The target is the plasmid stabilization system protein from Methanobrevibacter cuticularis.

Target sequence: MLINLKKDISFKIKVYPQVDKFLKRLSKKDPLNLKQVMGSIREIEKEPYKYGFIQGSVKARKKRKGDYRIIYMVDDSTNPPEILIFQAEHRKKVYKNIEDLL

Starting binder: MKKKFEIGAYKDKGKYIVGLELYIPKSEEEKEAVPEEVVLKFLEEVKKNGFNLPVDVYLQGPAVFKFFTKNEEEQKKLYKFLKKLGEKWSKQ

In silico complex, binder last:
């Protein structure tokens, strides 16, 4: 059996356009919440498999930070492997649209 | 039981893959690290049962396995076998 044990992998963060726009808006209007959201993204980057899947999915994962929730996927088919950030919005809105993005 | 698993079969860029995650919940949203020796013992059991396949293992907290199979038939056989091992893991 060929076993490729991967430790200390650096993942490339890719954000969807709506997330990029959201982060730019926060940088201008709400820097404290930007710091919170960016900190959450860095935690995902360090340990992307630590957080659980959303309901009914084996692809999309969620991470909560305060009132914000980040929905993301790990794409390890690339080199370097990638983390695709789909949503980073207020907790109540995020769940409505996830199935459309999958 | 505290131990849990997730399993999925999918096709990615022409490759037939079975993904498996073995984990120990720490909280509602976080998982404990699975020791490397537990991962290697698990893979020995997979090999002993006739599955001599390439596998990528991501060990950054939970144990995440990505098994590469030759075709859909092998993928289905591996999925069924790994699901049984995942259920065994969850009963410990």
């Amino acid at each position: 059996m060929l076993i490729n044990l991967k430790k200390d992998i650096s993942f490339k963060i890719k954000v969807y356009p709506q997330v990029d726009k959201f982060l730019k808006r926060l940088s201008k209007k709400d820097p404290l919440n930007l710091k919170q959201v960016m900190g959450s993204i860095r935690e995902i980057e360090k340990e992307p498999y630590k957080y659980g899947f959303i309901q009914g999915s084996v692809k999309a994962r969620k991470k909560r930070k305060g009132d914000y929730r980040i929905i993301y996927m790990v794409d390890d088919s690339t080199n370097p492997p990638e983390i695709l950030i789909f949503q980073a919005e207020h907790r109540k809105k995020v769940y409505k649209n996830i199935e459309d993005l999958l | 039981m505290k131990k849990k698993f997730e399993i999925g079969a999918y096709k990615d860029k022409g490759k037939y893959i079975v993904g498996l995650e073995l984990y120990i919940p720490k909280s509602e949203e976080e998982k404990e690290a699975v020791p490397e020796e537990v991962v290697l013992k698990f893979l020995e059991e997979v090999k002993k049962n006739g599955f001599n396949l390439p596998v990528d293992v991501y060990l950054q907290g939970p144990a995440v396995f990505k098994f590469f199979t030759k075709n859909e038939e092998e993928q289905k056989k591996l999925y069924k076998f790994l699901k049984k091992l995942g259920e065994k893991w969850s009963k410990q």

All structures and binding outcomes here are computational predictions, and none has been measured.

## Mutant 1

What's your verdict on E29Q+V55L+V57F+Q60N: a help, a hindrance, or neither for binding?

Result: A predicted hindrance. The model cannot place this mutant reliably. In the starting binder, Glu29 forms a salt bridge with target Arg64, Val55 and Val57 pair with the target's Leu2–Lys6 strand, and loop residue Gln60 only grazes the target. Lost charge or crowded strands could be responsible.

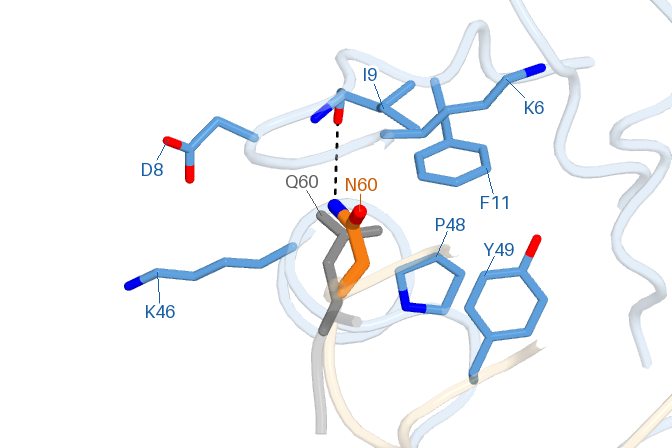
Q60N near target Ile9, Lys46 and Tyr49, with the old side chain gray, the new one orange and target residues blue. Only one of the repeated predictions is pictured each time, with dashes for its possible hydrogen bonds; the discussion ignores those that don't recur across predictions.

## Mutant 2

Does binding get worse or better with D12R+E21L+E36D+Q60T?

Result: Worse, the model predicts, with no dependable binding geometry. Removing binder Asp12 might ease repulsion from target Asp75, but binder Glu21 and Glu36 form salt bridges with target Arg61 and Lys7. Leucine cannot make the first, and aspartate may be too short for the second.

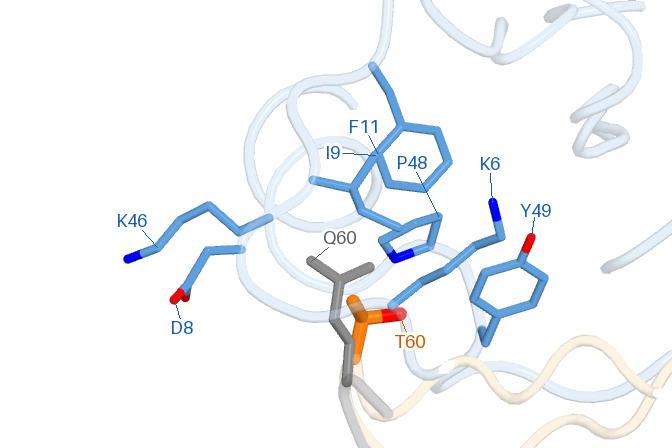
Q60T near target Ile9, Lys46 and Tyr49.

## Mutant 3

What impact does W89F have on binding strength?

Result: Predicted binding strength increases, making this the best design so far. Neither aromatic side chain, in the binder's second helix, touches the target consistently, so the effect is probably indirect. Elsewhere, binder Gln60 gains a hydrogen bond to the backbone of target Lys46.

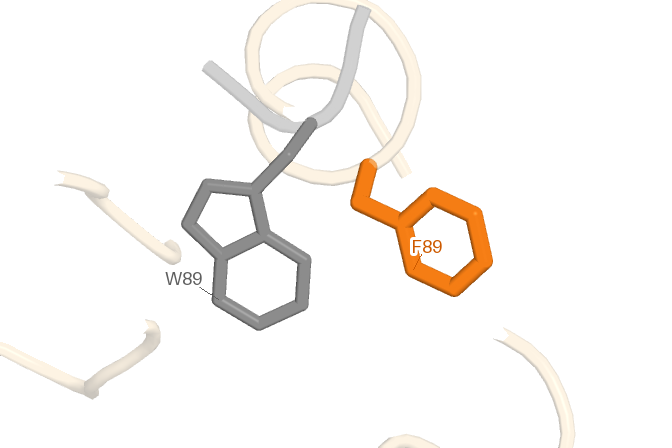
W89F, with no target residue close enough to draw.

## Mutant 4

Is D12L+V57I+Y58N+L59I a help, a hindrance, or neither?

Result: A major hindrance in the prediction, which finds no reliable complex. Binder Val57 and Leu59 normally make backbone bonds to the target strand, while Tyr58 hydrogen-bonds to target Lys6 and lies against Ile9, Tyr49 and Asp76. Little asparagine probably cannot replace that ring, though the other substitutions may contribute.

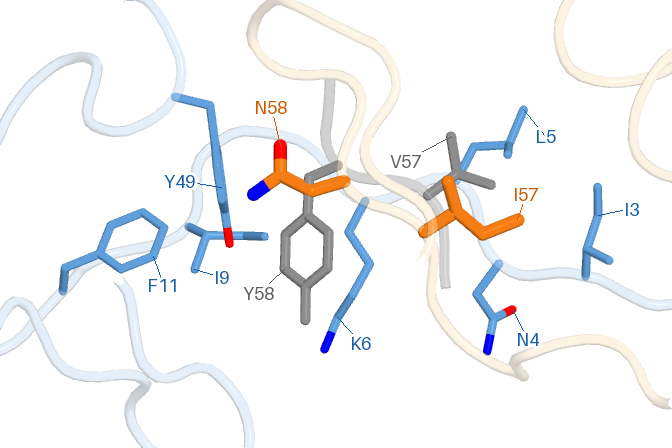
Y58N and V57I near target Leu5, Lys6 and Tyr49.

## Mutant 5

Is binding worse or better with G19Q+E29D+K31R+P62S?

Result: Better, by prediction, and all four substitutions carry forward. In the binder's loops, Asp29 keeps the salt bridge to target Arg64, and Arg31 holds target Lys50 as lysine did. Strand residue Gln19 only brushes the target.

Binder Pro62 rested against target Tyr49 and Lys50, whereas Ser62 hydrogen-bonds to Tyr49's backbone. Serine offers a backbone NH and a hydroxyl that proline lacks, a plausible advantage, though this substitution is not tested alone.

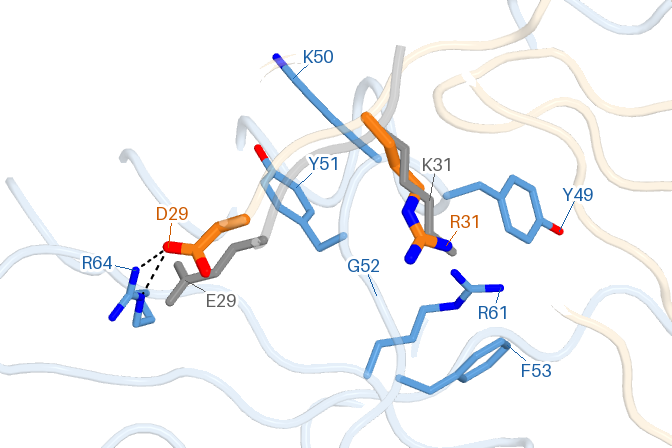
K31R and E29D near target Lys50, Arg61 and Arg64.

## Mutant 6

How does K13Y+V55Q+V57W+Q60K affect binding strength?

Result: Computed binding strength falls sharply. Binder Tyr13 loses lysine's salt bridge to target Asp75, and Lys60 loses the hydrogen bond to target Lys46. Binder Trp57 touches more of the target strand, but it and Gln55 give up their backbone-to-backbone bonds. Extra bulk seems a poor trade for strand pairing.

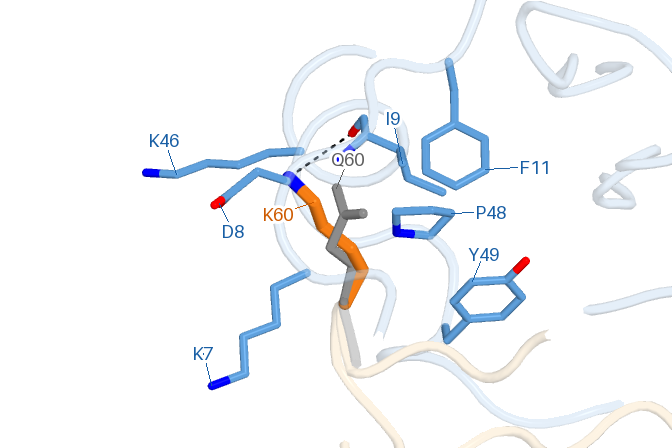
Q60K near target Asp8, Ile9 and Tyr49.

## Mutant 7

Your verdict on E36L+L53H+V57A+Q60R: help, hindrance, or neither?

Result: A large predicted hindrance. Binder Ala57 keeps its backbone bonds, but both it and helix residue Leu36 lose contact with target Leu5, and the salt bridge to target Lys7 goes too. Binder His53 leaves target Ile3, while Arg60 keeps glutamine's hydrogen-bond partners. Weaker packing along the target strand may explain the drop.

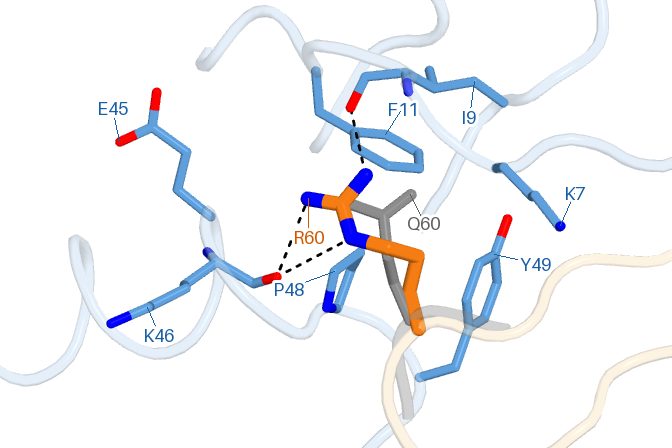
Q60R near target Ile9, Phe11 and Lys46.

## Mutant 8

Does G8N+Q19I+L40Y+G61I make binding worse or better?

Result: Much worse, the model suggests. Binder positions 8, 19 and 40 hardly meet the target before or after, and Ile61 adds packing against target Glu47 and Lys50. Those contacts don't explain the decline, though replacing flexible glycines could strain the binder.

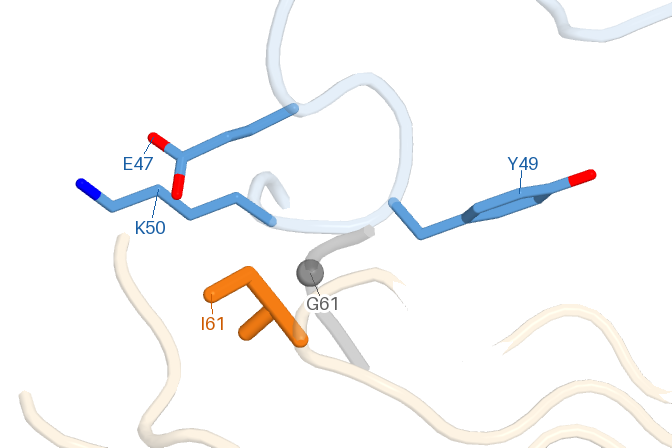
G61I near target Glu47, Tyr49 and Lys50.

## Mutant 9

What does R31N do to binding strength?

Result: Predicted binding strength drops steeply, and the binder finds no convincing placement. Its Arg31 lies against target Lys50 and shares a backbone bond with it, despite the like charge of target Arg61 nearby. Asparagine may be too short to support that arrangement.

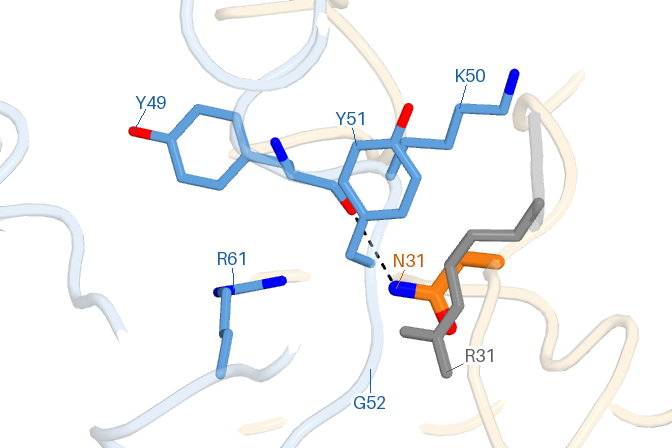
R31N near target Lys50 and Arg61.

## Mutant 10

Does L53V help binding, hinder it, or neither?

Result: Neither, really, in the prediction, so leucine stays. Binder loop residue Leu53 leans on target Ile3, while the smaller valine just skims Met1 and Leu2. That hydrophobic contact appears dispensable.

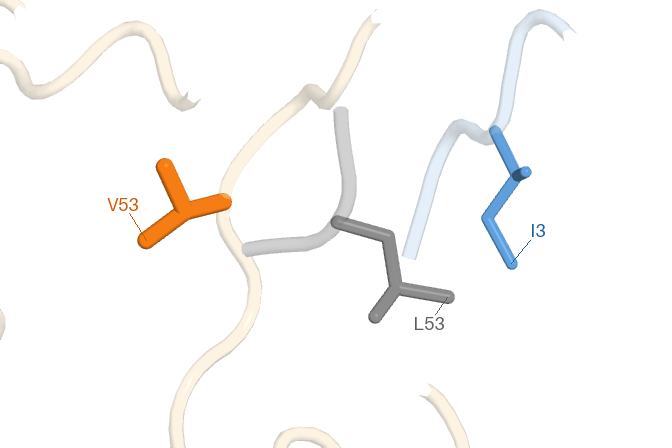
L53V near target Ile3.

## Mutant 11

Will binding be worse or better with R31H+Q60S+G61P+K66R?

Result: Far worse, by prediction, with no trustworthy binding arrangement. The substitutions replace binder Arg31 at target Lys50, Gln60 with its hydrogen bonds, and Lys66, which pairs with target Asp76. Proline also restricts the loop at position 61. Any of these could contribute.

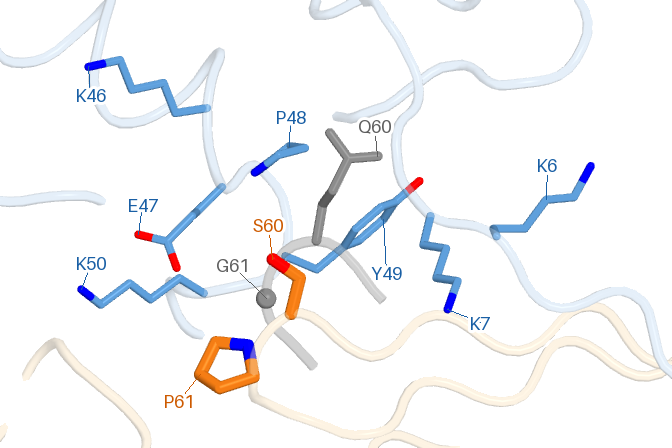
Q60S and G61P near target Lys46, Glu47 and Tyr49.

## Mutant 12

What impact does Q60S have on binding strength?

Result: Modelled binding strength decreases. Binder Gln60 packs against target Lys7, Asp8 and Ile9 and hydrogen-bonds to the backbones of Ile9, Lys46 and Tyr49. Serine keeps only glancing contact, apparently lacking the reach to bridge these target loops.

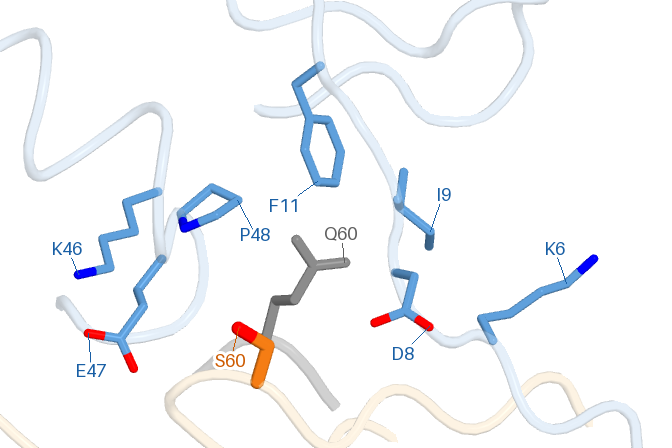
Q60S near target Asp8, Ile9 and Lys46.

## Mutant 13

What's your call on R31K+N52D+Q60S+S62I: help, hindrance, or neither?

Result: A severe hindrance, as modelled. Binder Lys31 preserves arginine's contacts, and Asp52 gains a hydrogen bond to target Met1. But binder Ser60 and Ile62 merely rest on target Tyr49, without their predecessors' hydrogen bonds. The drop exceeds that for Q60S alone, suggesting the other substitutions add a cost.

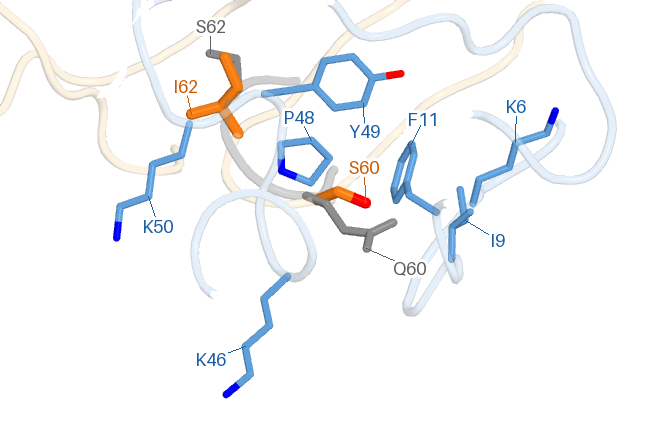
Q60S and S62I near target Ile9, Lys46 and Tyr49.

## Mutant 14

Does binding get worse or better with L53F?

Result: Most likely neither, the model says, and leucine is kept. Like valine, binder Phe53 gives up target Ile3 and only brushes Met1 and Leu2. This position seems tolerant of hydrophobic side chains of different sizes.

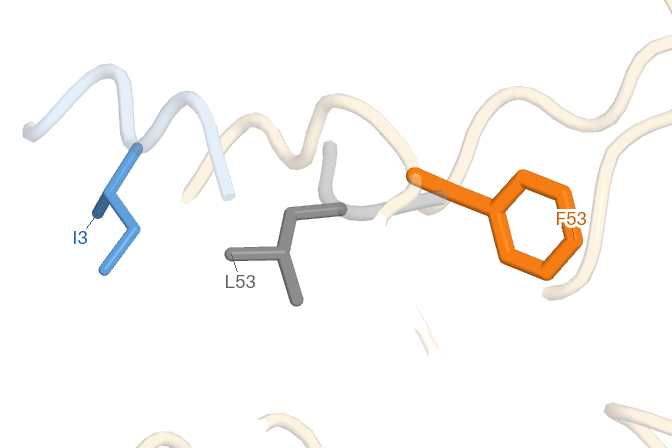
L53F near target Ile3.

## Mutant 15

How does A33E affect binding strength?

Result: Predicted binding strength increases, giving a new best design so far. Binder loop residue Ala33 has no lasting target contact, and glutamate sits near the like-charged target Glu47, which doesn't explain a gain. The benefit may be indirect: binder Arg31 and Asn52 gain hydrogen bonds to the backbones of target Tyr49 and Met1.

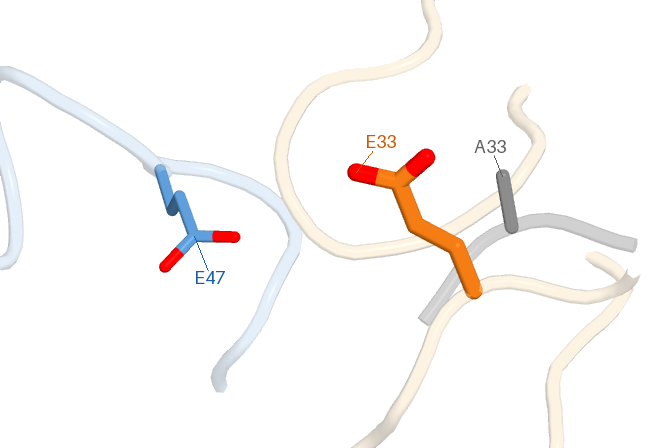
A33E near target Glu47.

## Mutant 16

Is N71D a help, a hindrance, or neither?

Result: Neither, by prediction, so it is not kept. This binder loop position makes no sustained target contact with either side chain, which fits the added charge mattering little.

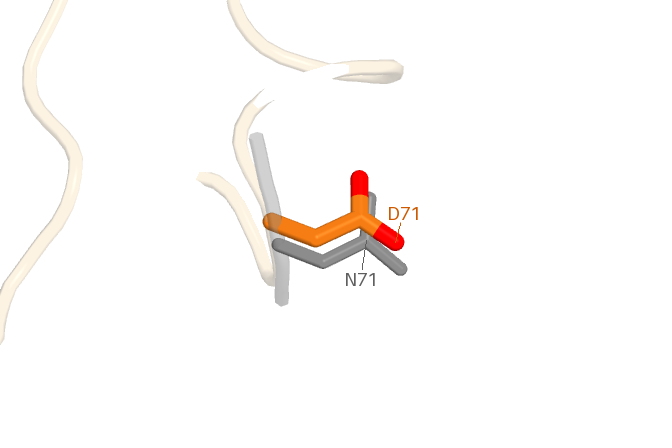
N71D, with no target residue close enough to draw.

## What this target wants

The best design overall is mutant 15, carrying G19Q+E29D+K31R+A33E+P62S+W89F. It is predicted to bind far better than the starting binder, with a confidently modelled interface.

Final binder: MKKKFEIGAYKDKGKYIVQLELYIPKSEDEREEVPEEVVLKFLEEVKKNGFNLPVDVYLQGSAVFKFFTKNEEEQKKLYKFLKKLGEKFSKQ

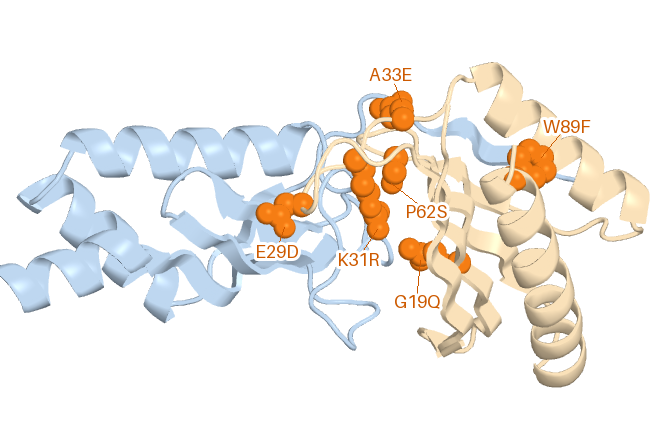
The final complex, with the target pale blue, the binder pale orange and the substituted side chains as orange spheres.

The predictions favor a binder strand that pairs with target Leu2–Lys6, with compact hydrophobic valines at 55 and 57 and Tyr58 lying across target Lys6, Tyr49 and Asp76. In the following loop, they favor Gln60, whose amide reaches target backbone, then flexible Gly61 and hydrogen-bonding Ser62. Binder position 31 appears to need a long side chain against target Lys50, with arginine in the best design.

Around this core, the favored binder keeps Glu21, Glu36 and Lys66 opposite target Arg61, Lys7 and Asp76. Its Phe89 and Glu33 improve predicted binding, probably indirectly, while positions 53 and 71 leave some freedom.

The clearest things to avoid are asparagine at 31 and serine at 60, each unfavorable alone. Resizing the paired strand's side chains, removing salt bridges and replacing Gly61 also fare poorly in the predictions, but only combined substitutions test those changes, so their individual costs remain uncertain.